Side-chain replacements in a nanobody against a sulfate transporter

The target sequence, from a sulfate transporter of Gammaproteobacteria: MGETGDATAAVSGELDAETAPRRLRDSEHWFDRGAETVIDLSGVTRVDSAGVALLLAWVRDARAAGASLRFVNAPAQMRAIIDFCALNDVIPVGEPLAATQPRG

The starting nanobody, numbered sequentially along its chain: QVQLVESGGALVQPGGSLRLSCAASGFTYKYQAMRWYRQAPGKEREWVAGILISTNDISYEDSVKGRFTISRDDARNTVYLQMNSLKPEDTAVYYCAKTDYHDSHGRYDYWGQGTQVTVSS

The two are predicted to dock like this:
């Protein structure tokens, strides 16, 4: 869906090397310890490998904050890059996955 | 109906070279990947190389890096696998596969019939 109904945040437009630094700065406070962050990707109109790297950076940021993270509504071009790069198990775009768990 | 036709497989001596072709026909999605797999006798099919057409990202299995090169001819909807410095362990049926990524978050995989590569003295 194009609306950001139950999502924590939404991303629209181009997700690429030019926009990634600004998006990282804008996301600094997305992740709260013990909470789930849901990011709606339905508005993404273009993506390249730098854009997928930004998704990885957000996965790392969520883990560092002790938050769980889920992406919803990823467009076909983004899913193609993730699948081609064998990142499906690292970037949670398809379905609810287990939250980041404390490890002993 | 998407169809893939591989060609170029042959018997070559160790150290030789071959170029495989994979011609695709039928509907072409903007977001698609083309991949090469191989299956040696008695073994599971393994991934060899791939190209994501929309971004031109290319990837190789470690054992073929530096020896195999994937390339494309978009006008003919064809990808190639240039195989140099061939070894007996490269002997296999080589398959071309196409993955189409749809707007509905699905993927569709299509396979060719395979082409035999034999590296032997």

All structures and binding effects described here are computed predictions, not experimental measurements.

Should a mutant that changes binder threonine 55 to serine and aspartate 57 to leucine bind worse than the starting design? No, it is predicted to bind far better, and it becomes the running best. Both positions lie in CDR2. Ser55 only grazes target Ile81, where Thr55 rests against it, while Leu57 takes over from Asp57 against target Phe84. Leucine plausibly suits that aromatic ring better than a carboxylate, which is costly to shield from water, but the two replacements cannot be credited separately.

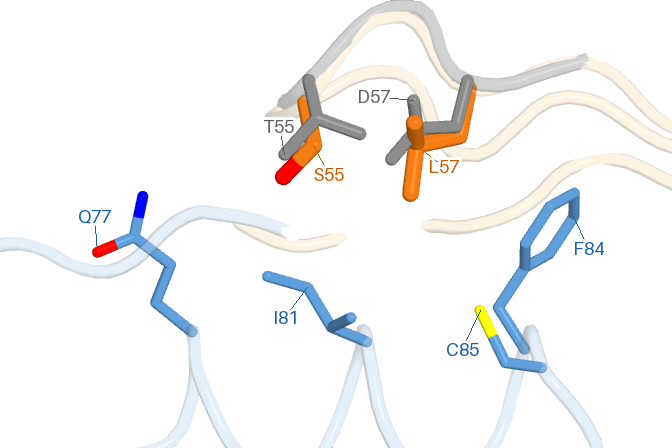
Threonine 55 to serine and aspartate 57 to leucine near target Ile81 and Phe84, with old side chains gray, new ones orange and target residues blue. In every panel, a dashed line is a polar contact in that particular model; some don't hold up in repeat predictions, and the text doesn't count them.

Is changing binder histidine 105 to glycine likely to hurt the interaction? No, predicted binding stays about the same, and the running best stands. His105 in CDR3 just brushes target Arg79, and Gly105 hydrogen bonds to that residue through the backbone, so the histidine ring appears dispensable.

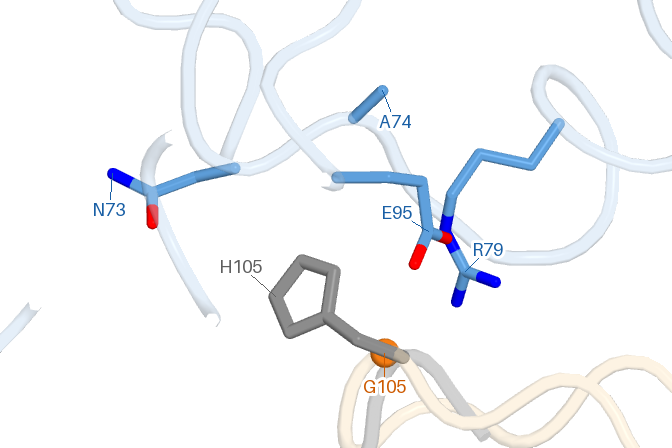
Histidine 105 to glycine near target Arg79 and Glu95.

Is binding worse or better with binder arginine 107 changed to histidine? Neither; it is predicted to be roughly unchanged, so Arg107 stays. This CDR3 arginine forms a salt bridge with target Asp83 and lies against Ala98 and Ala99. His107 instead meets target Leu97 and Ala98, hydrogen bonding to the latter's backbone, which may offset the lost bridge.

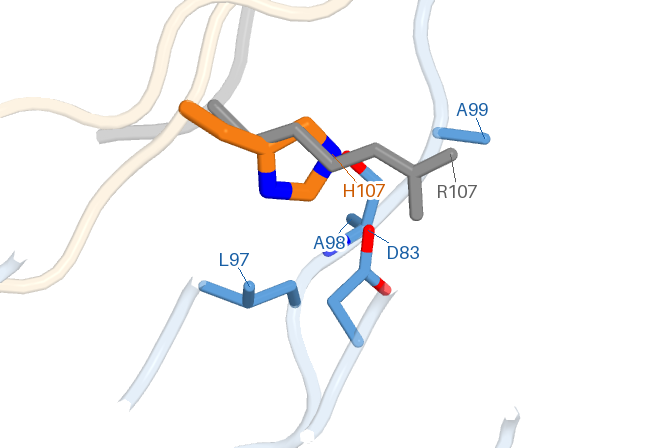
Arginine 107 to histidine near target Asp83, Leu97 and Ala98.

Should changing binder glycine 50 to phenylalanine weaken binding relative to the running best? Yes, the prediction is far worse, and Gly50 is kept. This CDR2 glycine lies just within reach of target Phe84, and the mutant has no reliable modelled placement. There may simply be no room for a ring.

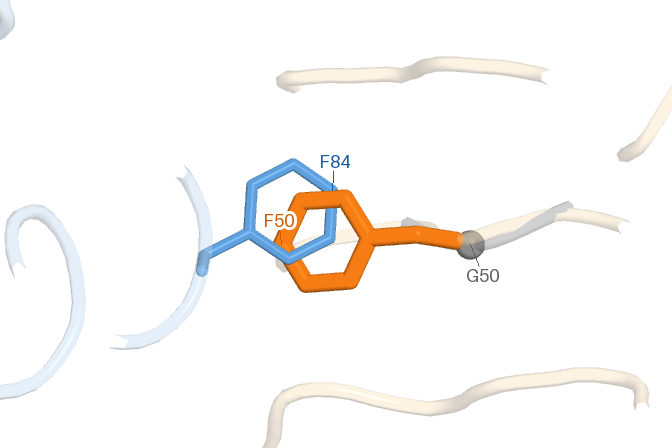
Glycine 50 to phenylalanine, overlaid on the earlier pose beside target Phe84.

Would changing binder leucine 52 to isoleucine harm the interaction? Yes, it is predicted to harm it greatly, so Leu52 remains. From CDR2, the leucine nestles against target Ala80, Ile81 and Phe84, whereas the mutant cannot be placed with confidence. The two side chains are equal in size and both hydrophobic, suggesting that shape matters: isoleucine branches closer to the backbone.

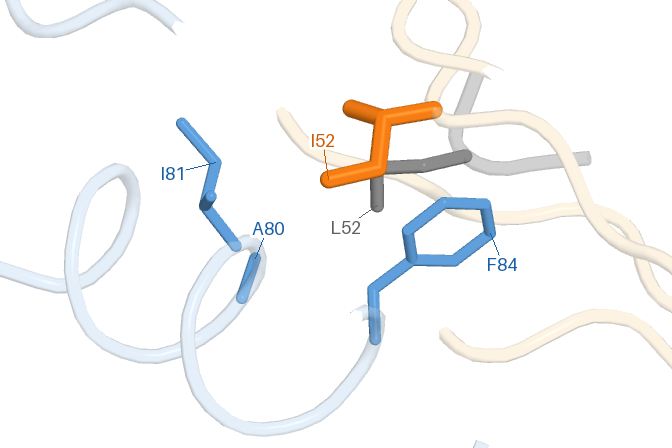
Leucine 52 to isoleucine near target Ala80, Ile81 and Phe84.

Does changing binder tyrosine 31 to phenylalanine make binding worse or better? Neither, by the prediction, and Tyr31 is retained. Either ring in this CDR1 position lies against target Ala76 and Gln77, so the hydroxyl seems to add little.

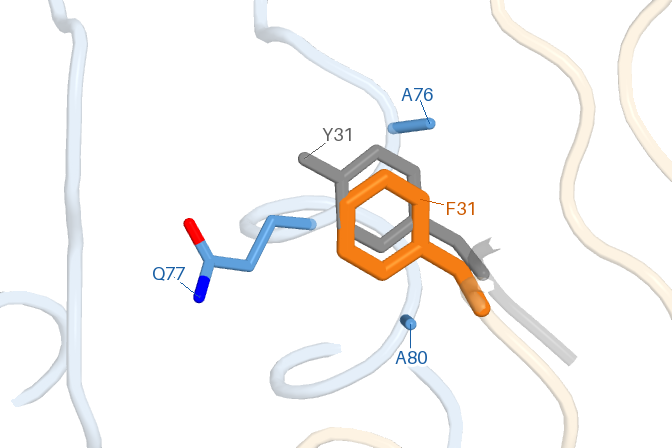
Tyrosine 31 to phenylalanine near target Ala76 and Gln77.

Should the mutant with binder histidine 105 changed to aspartate bind worse than the running best? No, it is expected to bind about as well, and it is not carried forward. A glancing contact with target Arg79 becomes a salt bridge, perhaps too exposed to water to yield a net gain. Since glycine also serves, this position seems tolerant.

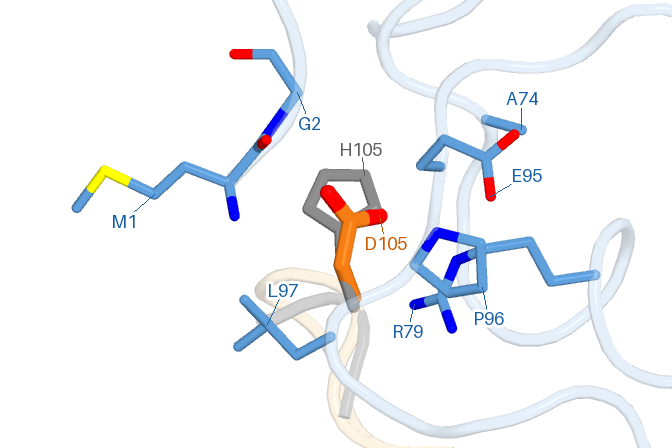
Histidine 105 to aspartate near target Arg79, Glu95 and Leu97.

Is changing binder tyrosine 101 to arginine likely to hurt? Yes, predicted binding is far worse, and Tyr101 stays. This CDR3 tyrosine sits against target Ala80 and Asp83 and hydrogen bonds to the aspartate. Arginine could in principle pair with Asp83, yet the mutant has no dependable pose. A flexible, charged chain probably cannot reproduce the ring's fit.

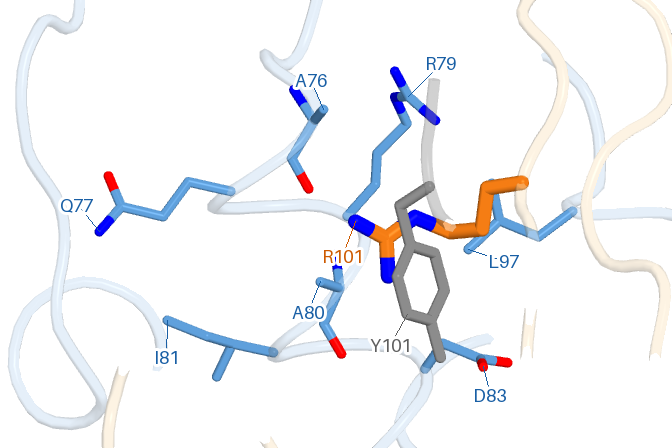
Tyrosine 101 to arginine, overlaid on the earlier pose near target Ala80 and Asp83.

Is binding worse or better on changing binder leucine 52 to tryptophan and tyrosine 108 to glutamine? Far worse, in the prediction, and neither is kept. In the running best, Leu52 meets target Ala80, Ile81 and Phe84, and Tyr108 in CDR3 rests on target Pro102. The mutant's placement is uncertain. Tryptophan may be too bulky, but losing the tyrosine could also contribute.

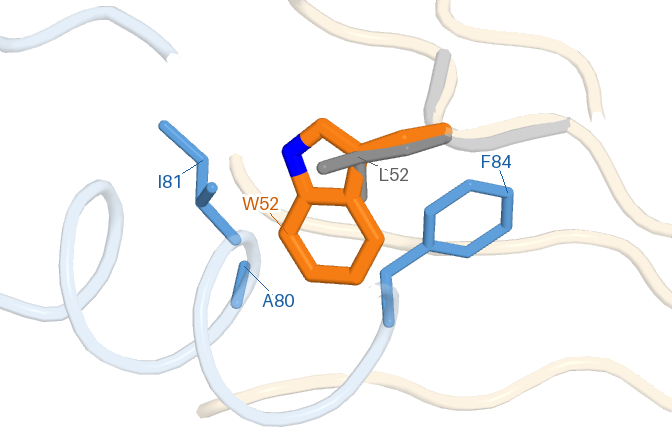
Leucine 52 to tryptophan, overlaid on the earlier pose near target Ala80, Ile81 and Phe84.

Should changing binder serine 55 to glutamate give weaker binding than the running best? No, binding is predicted to improve, and this mutant becomes the running best. Where Ser55 scarcely reaches target Ile81, Glu55 lies against Ile81 and Gln77, hydrogen bonds to Gln77 and forms a salt bridge with Arg46 in a target loop. Its length and charge appear to suit this polar edge of the site.

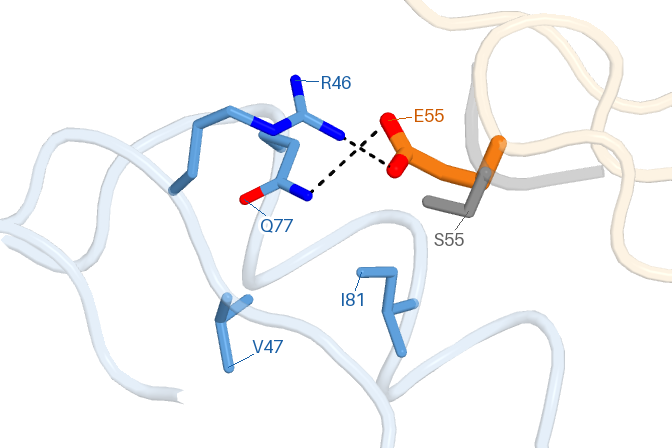
Serine 55 to glutamate near target Arg46, Gln77 and Ile81.

Would changing binder alanine 33 to isoleucine damage the interaction? No, it is predicted to help, and Ile33 joins the running best. Ala33 in CDR1 contacts only target Phe84, while Ile33 also reaches Ala80 and Asp83, probably filling spare space. The pose shifts too: binder Arg35 gains a hydrogen bond to the backbone of target Asp83, and binder Tyr101 settles against target Ala76 and Arg79. The benefit may thus be partly indirect.

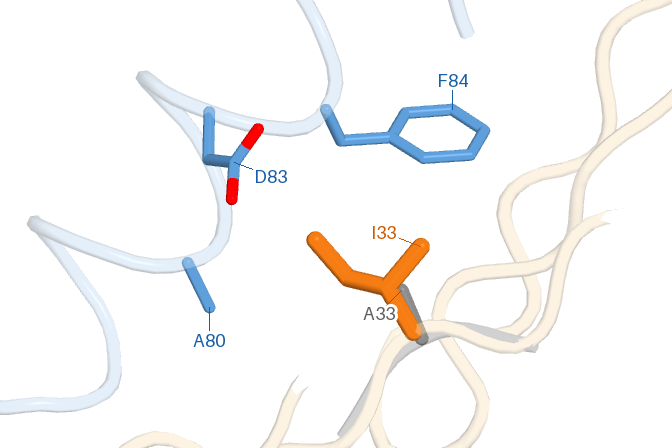
Alanine 33 to isoleucine near target Ala80, Asp83 and Phe84.

Is binding weaker or stronger with binder leucine 52 changed to phenylalanine? Much weaker, as modelled, so Leu52 stays. Phe52 still meets target Ala80, Ile81 and Phe84, but the binder moves. Its Tyr31 loses target Ala76 and Gln77, and its Ile33 loses target Asp83. The larger ring seems to keep its own contacts at its neighbours' expense.

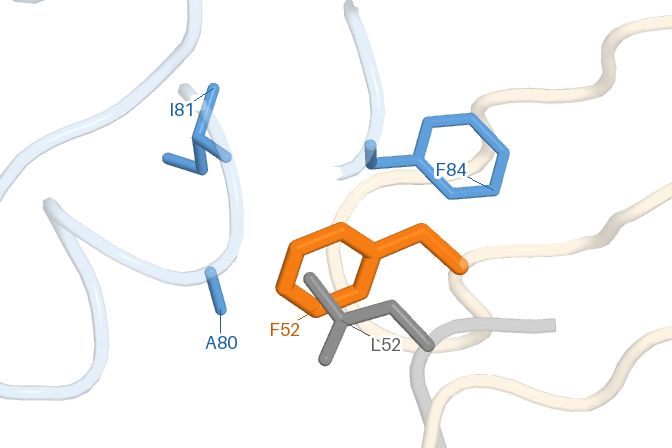
Leucine 52 to phenylalanine near target Ala80, Ile81 and Phe84.

Should the mutant with binder glutamate 55 changed to isoleucine bind worse than the running best? Yes, it is predicted to bind far worse and is set aside. Ile55 keeps contact with target Ile81 in a shifted pose, but gives up Arg46 and Gln77. Hydrophobic contact apparently cannot replace the salt bridge and hydrogen bond.

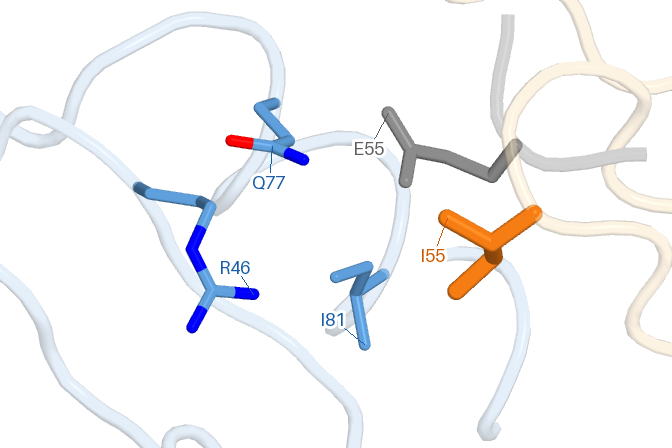
Glutamate 55 to isoleucine near target Arg46, Gln77 and Ile81.

Is changing binder tyrosine 31 to aspartate likely to hurt the interaction? Yes, the predicted loss is large, and Tyr31 remains. The ring that covers target Ala76 and Gln77 is gone, and no trustworthy pose emerges. Given that phenylalanine is tolerated, the position probably needs a broad packing surface that a short, charged side chain lacks.

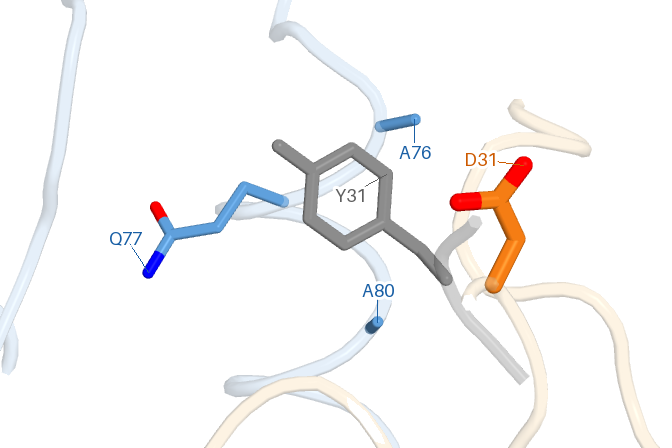
Tyrosine 31 to aspartate, overlaid on the earlier pose near target Ala76 and Gln77.

Does binding get worse or better on changing binder glutamate 55 to leucine? Worse, by the prediction, so Glu55 is kept. Like isoleucine, leucine retains target Ile81 but loses Arg46 and Gln77, again pointing to the value of the polar interactions. The contacts do not explain why leucine costs less.

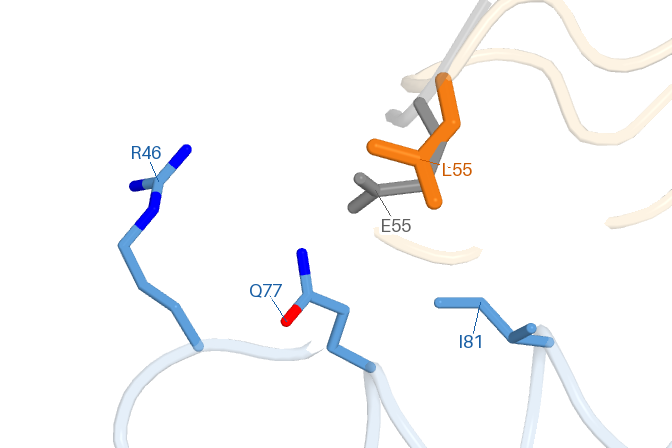
Glutamate 55 to leucine near target Arg46, Gln77 and Ile81.

Should changing binder leucine 52 to tyrosine and arginine 107 to threonine weaken binding? Yes, predicted binding is worse, and the running best stands. Tyr52 keeps the leucine's partners, while Thr107 trades the salt bridge with target Asp83 for a hydrogen bond to target Arg79. As the pose shifts, binder Ile33 leaves Asp83, binder Arg35 loses its hydrogen bond to that residue's backbone, and binder Glu55 loses its hydrogen bond to target Gln77. Bulk at position 52 may again be responsible, though neither replacement is tested alone.

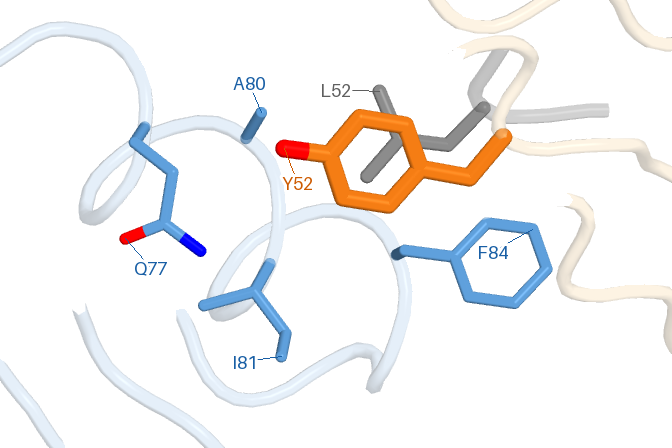
Leucine 52 to tyrosine near target Gln77, Ala80, Ile81 and Phe84.

The best design overall carries Ile33, Glu55 and Leu57: QVQLVESGGALVQPGGSLRLSCAASGFTYKYQIMRWYRQAPGKEREWVAGILISENLISYEDSVKGRFTISRDDARNTVYLQMNSLKPEDTAVYYCAKTDYHDSHGRYDYWGQGTQVTVSS

It is predicted to bind far better than the starting design, with moderate confidence in the modelled interface.

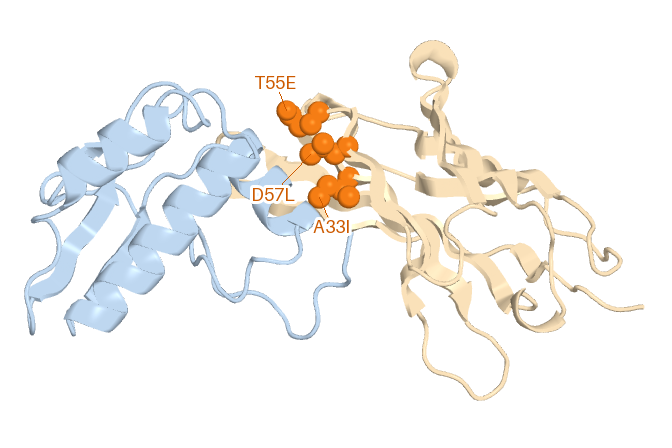
The final complex, with the target pale blue, the binder pale orange and side chains that differ from the start as orange spheres.

The predictions favor a binder that covers the target's helical patch of Ala80, Ile81 and Phe84 with well-fitted aliphatic side chains: isoleucine at 33, leucine specifically at 52 and probably leucine at 57. Around these, they favor an aromatic ring at binder position 31 against target Ala76 and Gln77, glutamate at 55 reaching target Arg46 and Gln77, and tyrosine at 101 engaging target Asp83 alongside binder Arg35. Binder position 105 is forgiving, and 107 accepts histidine as well as arginine. The predictions argue against a bulky ring at 50, isoleucine or aromatic residues at 52, hydrophobic substitutes for Glu55, and charged residues in place of the rings at 31 and 101.